# Minibinder design against an Aspergillus cell wall galactomannoprotein

The target was a cell wall galactomannoprotein from Aspergillus, although the sequence used may represent only one domain.

Target sequence: MQFKLSALTALLAASVSVYADSISGSKVTNILDTLTKGARDLNSSLQSTQDASSTGQTILSGEQKAMAEKQDALLSIAAEGDRRVAPKDQSAVCQSLLTYFKAEQELLLTIIEKREIIQFPLGTAPIATALGADQEMTDAVSYDVMRKASICSDDVKNHHWMTKAAFTQASARYTLPTNPIS

The starting design was a helical minibinder of 73 residues.

Starting sequence: MTLLEKLLEALKAVREKLPESEAEISAAIEKLEKIIEDNADNPNGIVTDEDLLIVLFQIFGVFARAIRKLSEQ

The site was a mostly helical surface formed by two stretches of the target, roughly Leu60 to Leu75 and Ala125 to Tyr143, mixing hydrophobic and polar side chains. The binder met it mainly with helix 3, supported by helix 1 and a loop. All structures and binding outcomes here were computed, with no affinity measurements behind them.

## Round 1: Phe57 to Leu, Arg65 to Tyr

The binder's Phe57 lay against target Glu63, Gln64, Met67, Thr129 and Ala130, and its Arg65 formed a salt bridge with Glu136. Predicted affinity fell sharply, and the starting design remained the running best. No reliable pose emerged. Losing either the ring spanning both target stretches or the charge pair could have been responsible.

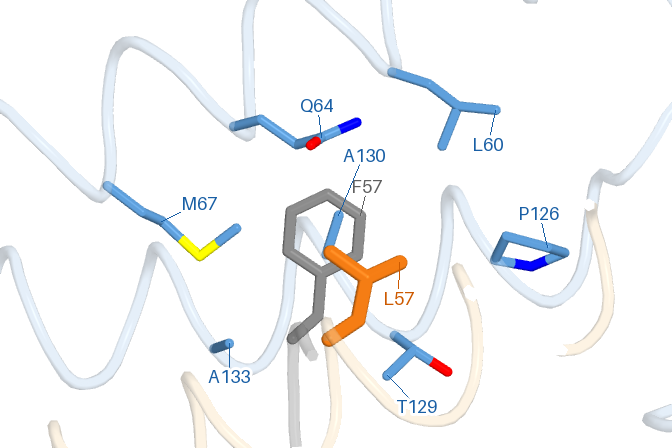
Phe57 to Leu near target Gln64, Met67 and Thr129, with the old side chain gray, the new one orange and target residues blue. Here and below, any dashes link polar atoms that lie close in one sampled model; the description keeps to bonds found in a majority of the models.

## Round 2: Ala10 to Leu, Gln58 to Met

Binder Ala10, in helix 1, touched target Leu75, while Gln58, in helix 3, only grazed Thr129. The pair was predicted to be severely damaging and was dropped. The binder could not be placed with confidence. Leucine may have crowded a space suited to alanine, but methionine could equally have been at fault.

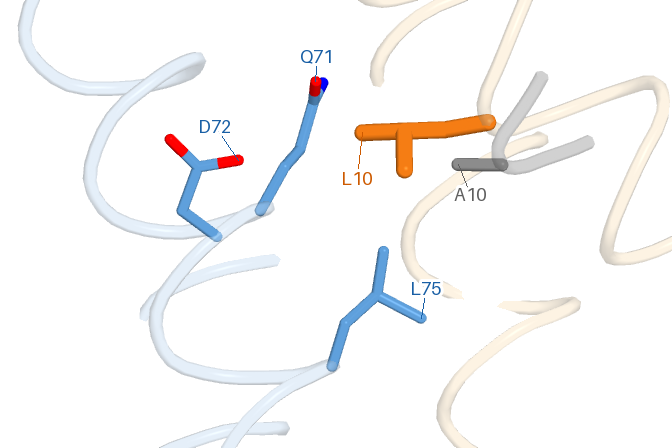
Ala10 to Leu beside target Gln71, Asp72 and Leu75.

## Round 3: Leu56 to Phe, Arg68 to Leu

Both helix 3 residues were peripheral, Leu56 brushing target Gln64 and Arg68 brushing Asp139, Ala140 and Tyr143. The variant was a poorer predicted binder and was not kept. Phe56 settled against Gln64 and Leu68 against Ala140, but binder Lys6 lost its backbone hydrogen bond with target Gln71, and Ala10 and Phe63 left Leu75. The local gains may have unsettled the fit elsewhere.

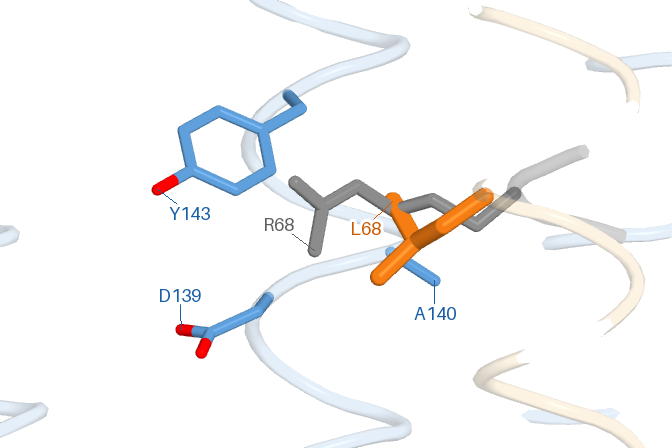
Arg68 to Leu near target Asp139, Ala140 and Tyr143.

## Round 4: Leu3 to Lys, Gly61 to Arg

Binder Leu3 rested on target Ala68, and Gly61 made faint contact with Ala133 and Glu136. Predicted affinity held steady, leaving the running best in place. Lys3 still touched Ala68, while Arg61 reached Gly132 and Ala133 and formed a salt bridge with Glu136. That acid already had a partner in binder Arg65, so another may have added little. Binder Phe57 gained target Leu60, but Phe60 lost Gln71.

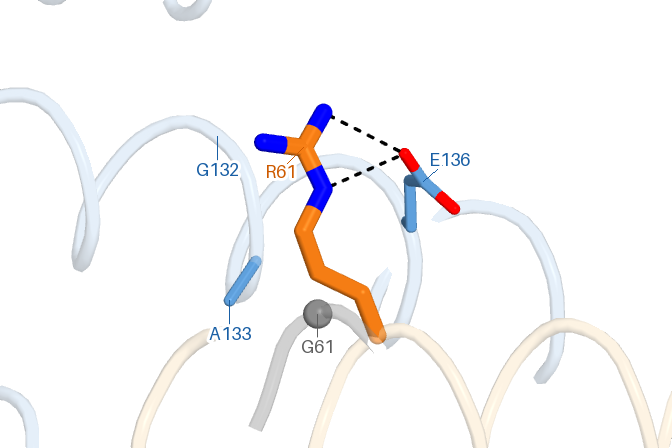
Gly61 to Arg near target Gly132, Ala133 and Glu136.

## Round 5: Ile67 to Phe, Arg68 to Ile

Late in helix 3, Ile67 skimmed target Leu74, and Arg68 skimmed Asp139, Ala140 and Tyr143. These replacements were predicted to be tolerated, without improving on the running best. Phe67 covered Leu74 and Ala78, and Ile68 met arginine's neighbors more closely. However, binder Phe63 lost Gln71 and Leu75, suggesting that one patch of packing was traded for another.

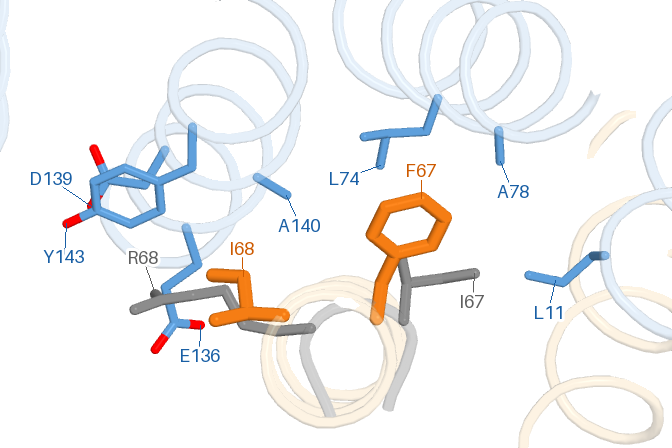
Ile67 to Phe and Arg68 to Ile near target Leu74, Ala78, Ala140 and Tyr143.

## Round 6: Leu7 to Lys, Phe57 to Leu

The binder's Leu7 leaned on target Gln71, and Phe57 occupied its hollow around Met67 and Thr129. The result was expected to be a far weaker binder and was discarded. Again there was no trustworthy pose. Leu57 was shared with round 1, which implicated the lost ring, although a new charge at position 7 could also have hurt.

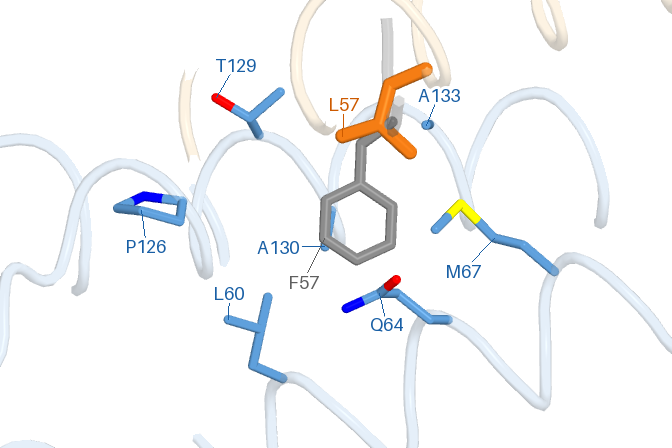
Phe57 to Leu among target Leu60, Gln64, Met67, Thr129 and Ala130.

## Round 7: Glu50 to Asn, Leu53 to Met

Early in helix 3, Glu50 touched target Pro126, and Leu53 touched Leu60 and Gln64. Predicted affinity barely moved, so the starting design stayed. Asn50 retained Pro126, apparently needing no charge to do so, while Met53 retained only Leu60. Small gains at binder Leu56 and Phe57 may have balanced losses at Ala10 and Phe60.

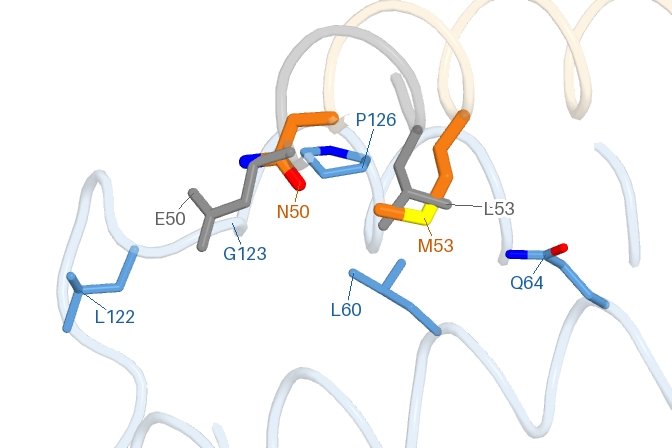
Glu50 to Asn and Leu53 to Met near target Leu60, Gln64 and Pro126.

## Round 8: Ile54 to Val, Phe57 to Met

Binder Ile54 covered target Ala125 and Pro126, one turn from the hollow holding Phe57. A steep fall in predicted affinity ruled this pair out. Val54 exchanged Ala125 for Thr129, and Met57 kept most of the ring's partners, losing Glu63 and adding Ala133. A flexible chain probably filled the space less well than a rigid, flat ring, though the shorter valine may have contributed.

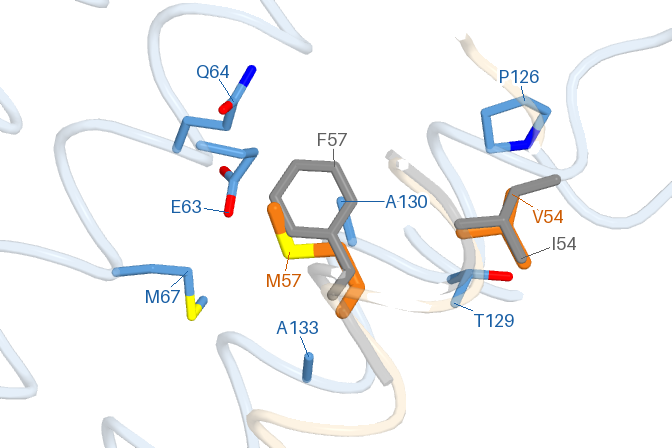
Phe57 to Met and Ile54 to Val near target Gln64, Met67, Pro126 and Thr129.

## Round 9: Gln58 to Met, Phe63 to Ile

Binder Gln58 lay loosely by target Thr129, whereas Phe63 nestled among Gln71, Leu74, Leu75 and Met137. This was a much poorer predicted binder and was set aside. Met58 remained marginal, Ile63 only grazed Gln71 and Met137, and the Lys6 hydrogen bond vanished, although binder Ile67 gained Leu75. Isoleucine was probably too short for this hydrophobic patch, but Met58 also featured in the steep drop of round 2.

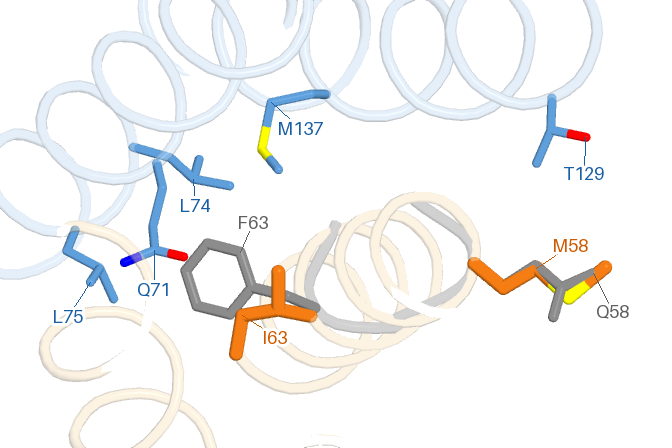
Phe63 to Ile and Gln58 to Met near target Leu74, Leu75, Thr129 and Met137.

## Round 10: Leu56 to Glu, Phe63 to Tyr

Binder Leu56 had little contact with target Gln64, while Phe63 filled the patch around Leu74, Leu75 and Met137. The replacements were predicted to be highly damaging and were rejected. The binder adopted a different pose, with Tyr63 touching only Leu74, and Glu56 touching Met67 and making a backbone hydrogen bond with Gln71. Burying a hydroxyl or an acid near hydrophobic residues could have disfavored the original arrangement.

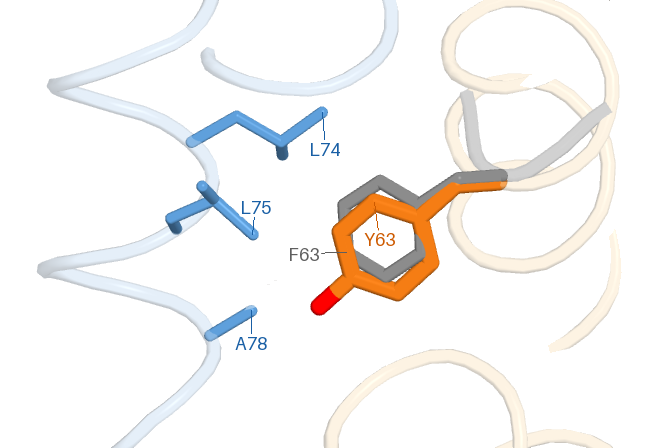
Phe63 to Tyr near target Leu74, Leu75 and Ala78, with the old binder laid onto the new pose.

## Round 11: Phe60 to Tyr, Gly61 to Ala

In the middle of helix 3, Phe60 contacted target Met67, Gln71 and Met137, and Gly61 hardly reached Ala133 and Glu136. Predicted affinity rose, and this design became the running best. Tyr60 retained only Met67, while Ala61 packed against Ala133. Binder Leu56 gained Gln64 and Phe57 gained Leu60, though Ala10 lost Leu75. Alanine may have filled a small gap and steadied the helix, but neither replacement was tested alone.

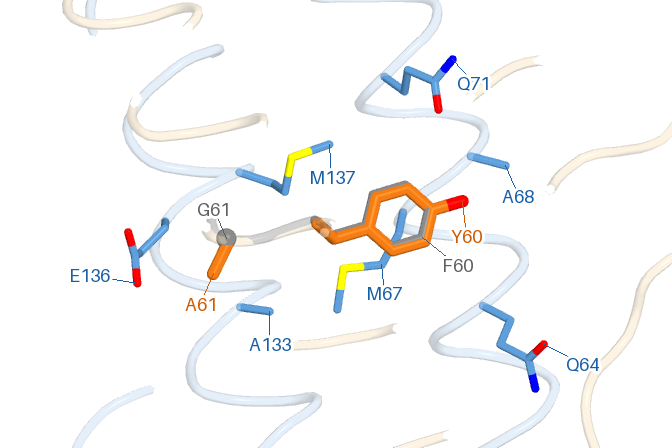
Phe60 to Tyr and Gly61 to Ala near target Met67, Gln71, Ala133 and Met137.

## Round 12: Ile46 to Glu, Tyr60 to Leu

In the new running best, loop residue Ile46 lay on target Gln64 and Lys65, and Tyr60 on Met67. The variant was expected to be a weaker binder and was not adopted. Glu46 traded its packing for a hydrogen bond to Ser61, and Leu60 kept Met67. Binder Lys6 lost its hydrogen bond and Phe57 lost Glu63. Less hydrophobic coverage probably outweighed gains at target Leu75 and Tyr143.

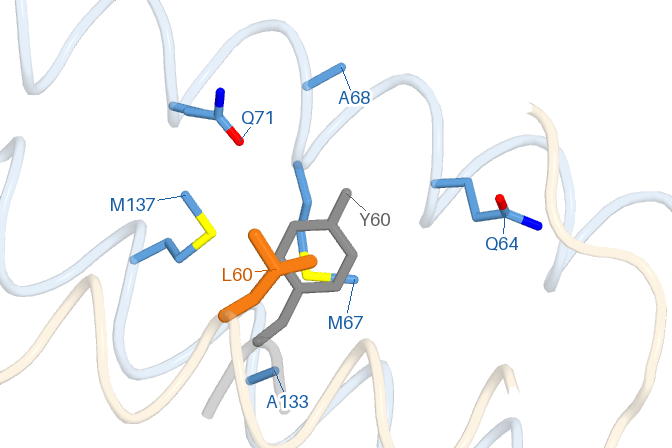
Tyr60 to Leu near target Gln64, Met67 and Gln71.

## Round 13: Glu50 to Arg, Phe57 to Tyr

Binder Glu50 touched target Pro126, and Phe57 sat among Leu60, Glu63, Gln64, Met67, Thr129 and Ala130. Predicted affinity dropped steeply, so the round 11 design stood. Arg50 added Leu122, Tyr57 hydrogen-bonded to the backbone of target Leu60, and binder Tyr60 hydrogen-bonded to Gln71. Yet Tyr57 no longer packed against Leu60 or Glu63, and binder Ile46 and Arg68 lost contacts. The hollow may have fitted phenylalanine too closely to admit a hydroxyl, though the charge reversal remained another explanation.

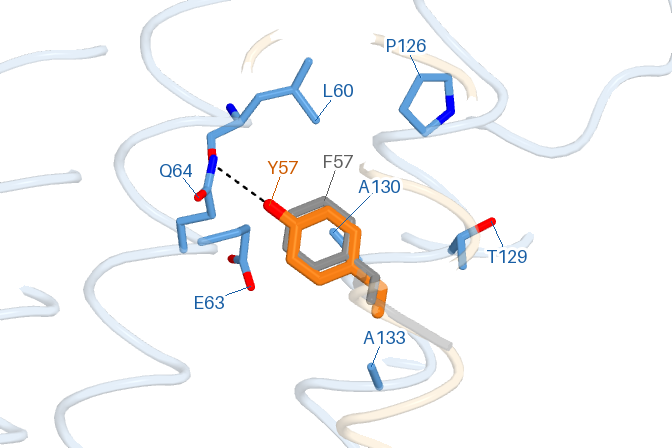
Phe57 to Tyr among target Leu60, Glu63, Gln64, Thr129 and Ala130.

## Round 14: Tyr60 to Phe, Arg68 to Asn

The binder's Tyr60 rested on target Met67, and Arg68 now lay against Tyr143. Together the replacements gave a poorer predicted binder, which was dropped. Phe60 kept Met67, Asn68 had no lasting contact, and binder Arg65 stopped packing on Glu136. Asparagine may have been too short and polar for this edge, and the hydroxyl's contribution at position 60 stayed unresolved.

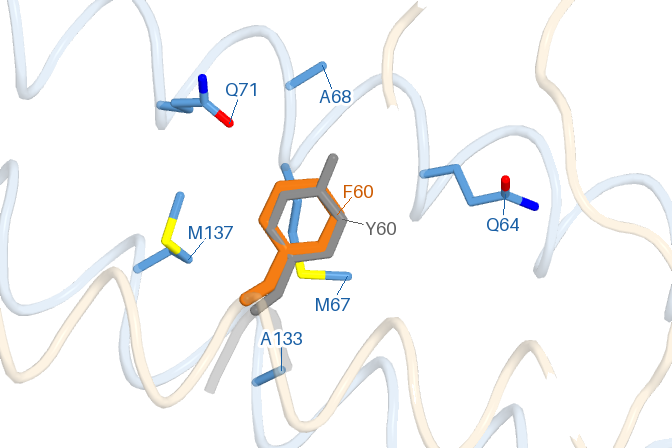
Tyr60 to Phe near target Met67, Gln71 and Met137.

## Round 15: Leu7 to Phe, Arg68 to His

Binder Leu7 touched target Gln71, and Arg68 touched Tyr143. Predicted affinity was essentially unchanged, and the running best was retained. Phe7 kept Gln71, His68 just reached Tyr143, and binder Tyr60 gained Met137. The Lys6 hydrogen bond and some packing by Phe57 and Arg65 disappeared, so the contacts did not readily explain the neutral result.

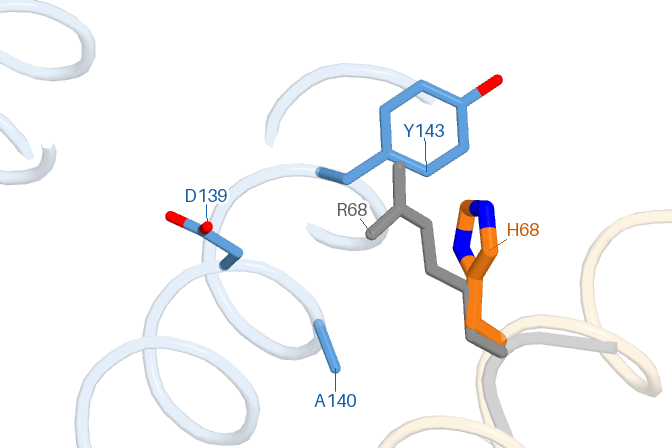
Arg68 to His near target Asp139, Ala140 and Tyr143.

## Round 16: Leu32 to Thr, Ser71 to Ala

Binder Leu32, in helix 2, had no persistent target contact, and Ser71, at the end of helix 3, grazed target Arg147. The pair was predicted to be advantageous and became the running best. Thr32 stayed off the interface, while Ala71 packed against Tyr143 and Asp144 and made a backbone hydrogen bond with Arg147. Binder Ile67 gained Ala78, and Glu72 gained Tyr143. Helix-favoring alanine plausibly seated the helix end more closely, though an indirect effect of Thr32 could not be excluded.

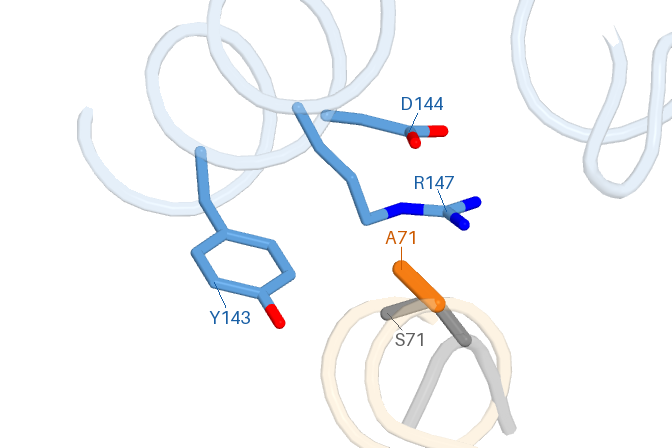
Ser71 to Ala near target Tyr143, Asp144 and Arg147.

## The resulting design

The overall best came from round 16, carrying Leu32 to Thr, Phe60 to Tyr, Gly61 to Ala and Ser71 to Ala. It was a better predicted binder than the start, with a confidently modelled interface.

Final sequence: MTLLEKLLEALKAVREKLPESEAEISAAIEKTEKIIEDNADNPNGIVTDEDLLIVLFQIYAVFARAIRKLAEQ

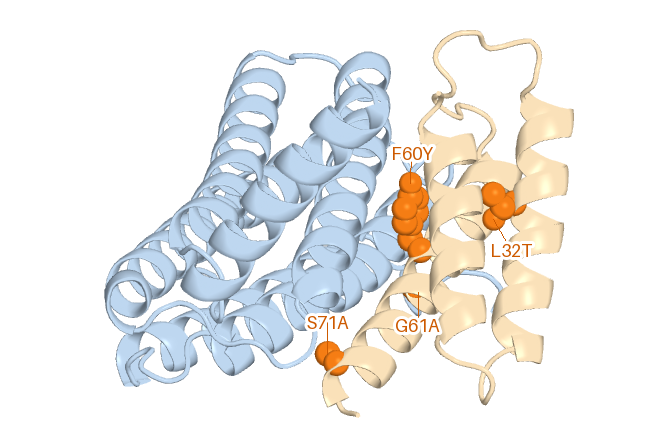
The whole final complex, with the target pale blue, the binder pale orange and side chains that differ from the start as orange spheres.

## What the predictions favored

Because replacements came in pairs, these preferences are inferences. The clearest was for phenylalanine at binder positions 57 and 63, the first between target Met67 and Thr129, the second against Leu74, Leu75 and Met137. Every variant with an aliphatic residue or tyrosine at either position lost much predicted affinity.

Around those anchors, the predictions favored an aromatic residue at 60 over target Met67, alanine at 61 and 71 against Ala133 and Tyr143, and hydrophobic packing from Ile46 and Ile54. The best design also kept salt bridges from binder Lys6 to target Asp72 and from Arg65 to Glu136. Positions 3, 53 and 67 accepted some variation, and 68 accepted isoleucine or histidine, though variants with leucine or asparagine there fared worse.

The predictions argued for caution with leucine at 10, methionine at 58 and acids at 46 or 56, and against pursuing extra hydrogen bonds or edge contacts at the expense of the central phenylalanines' fit.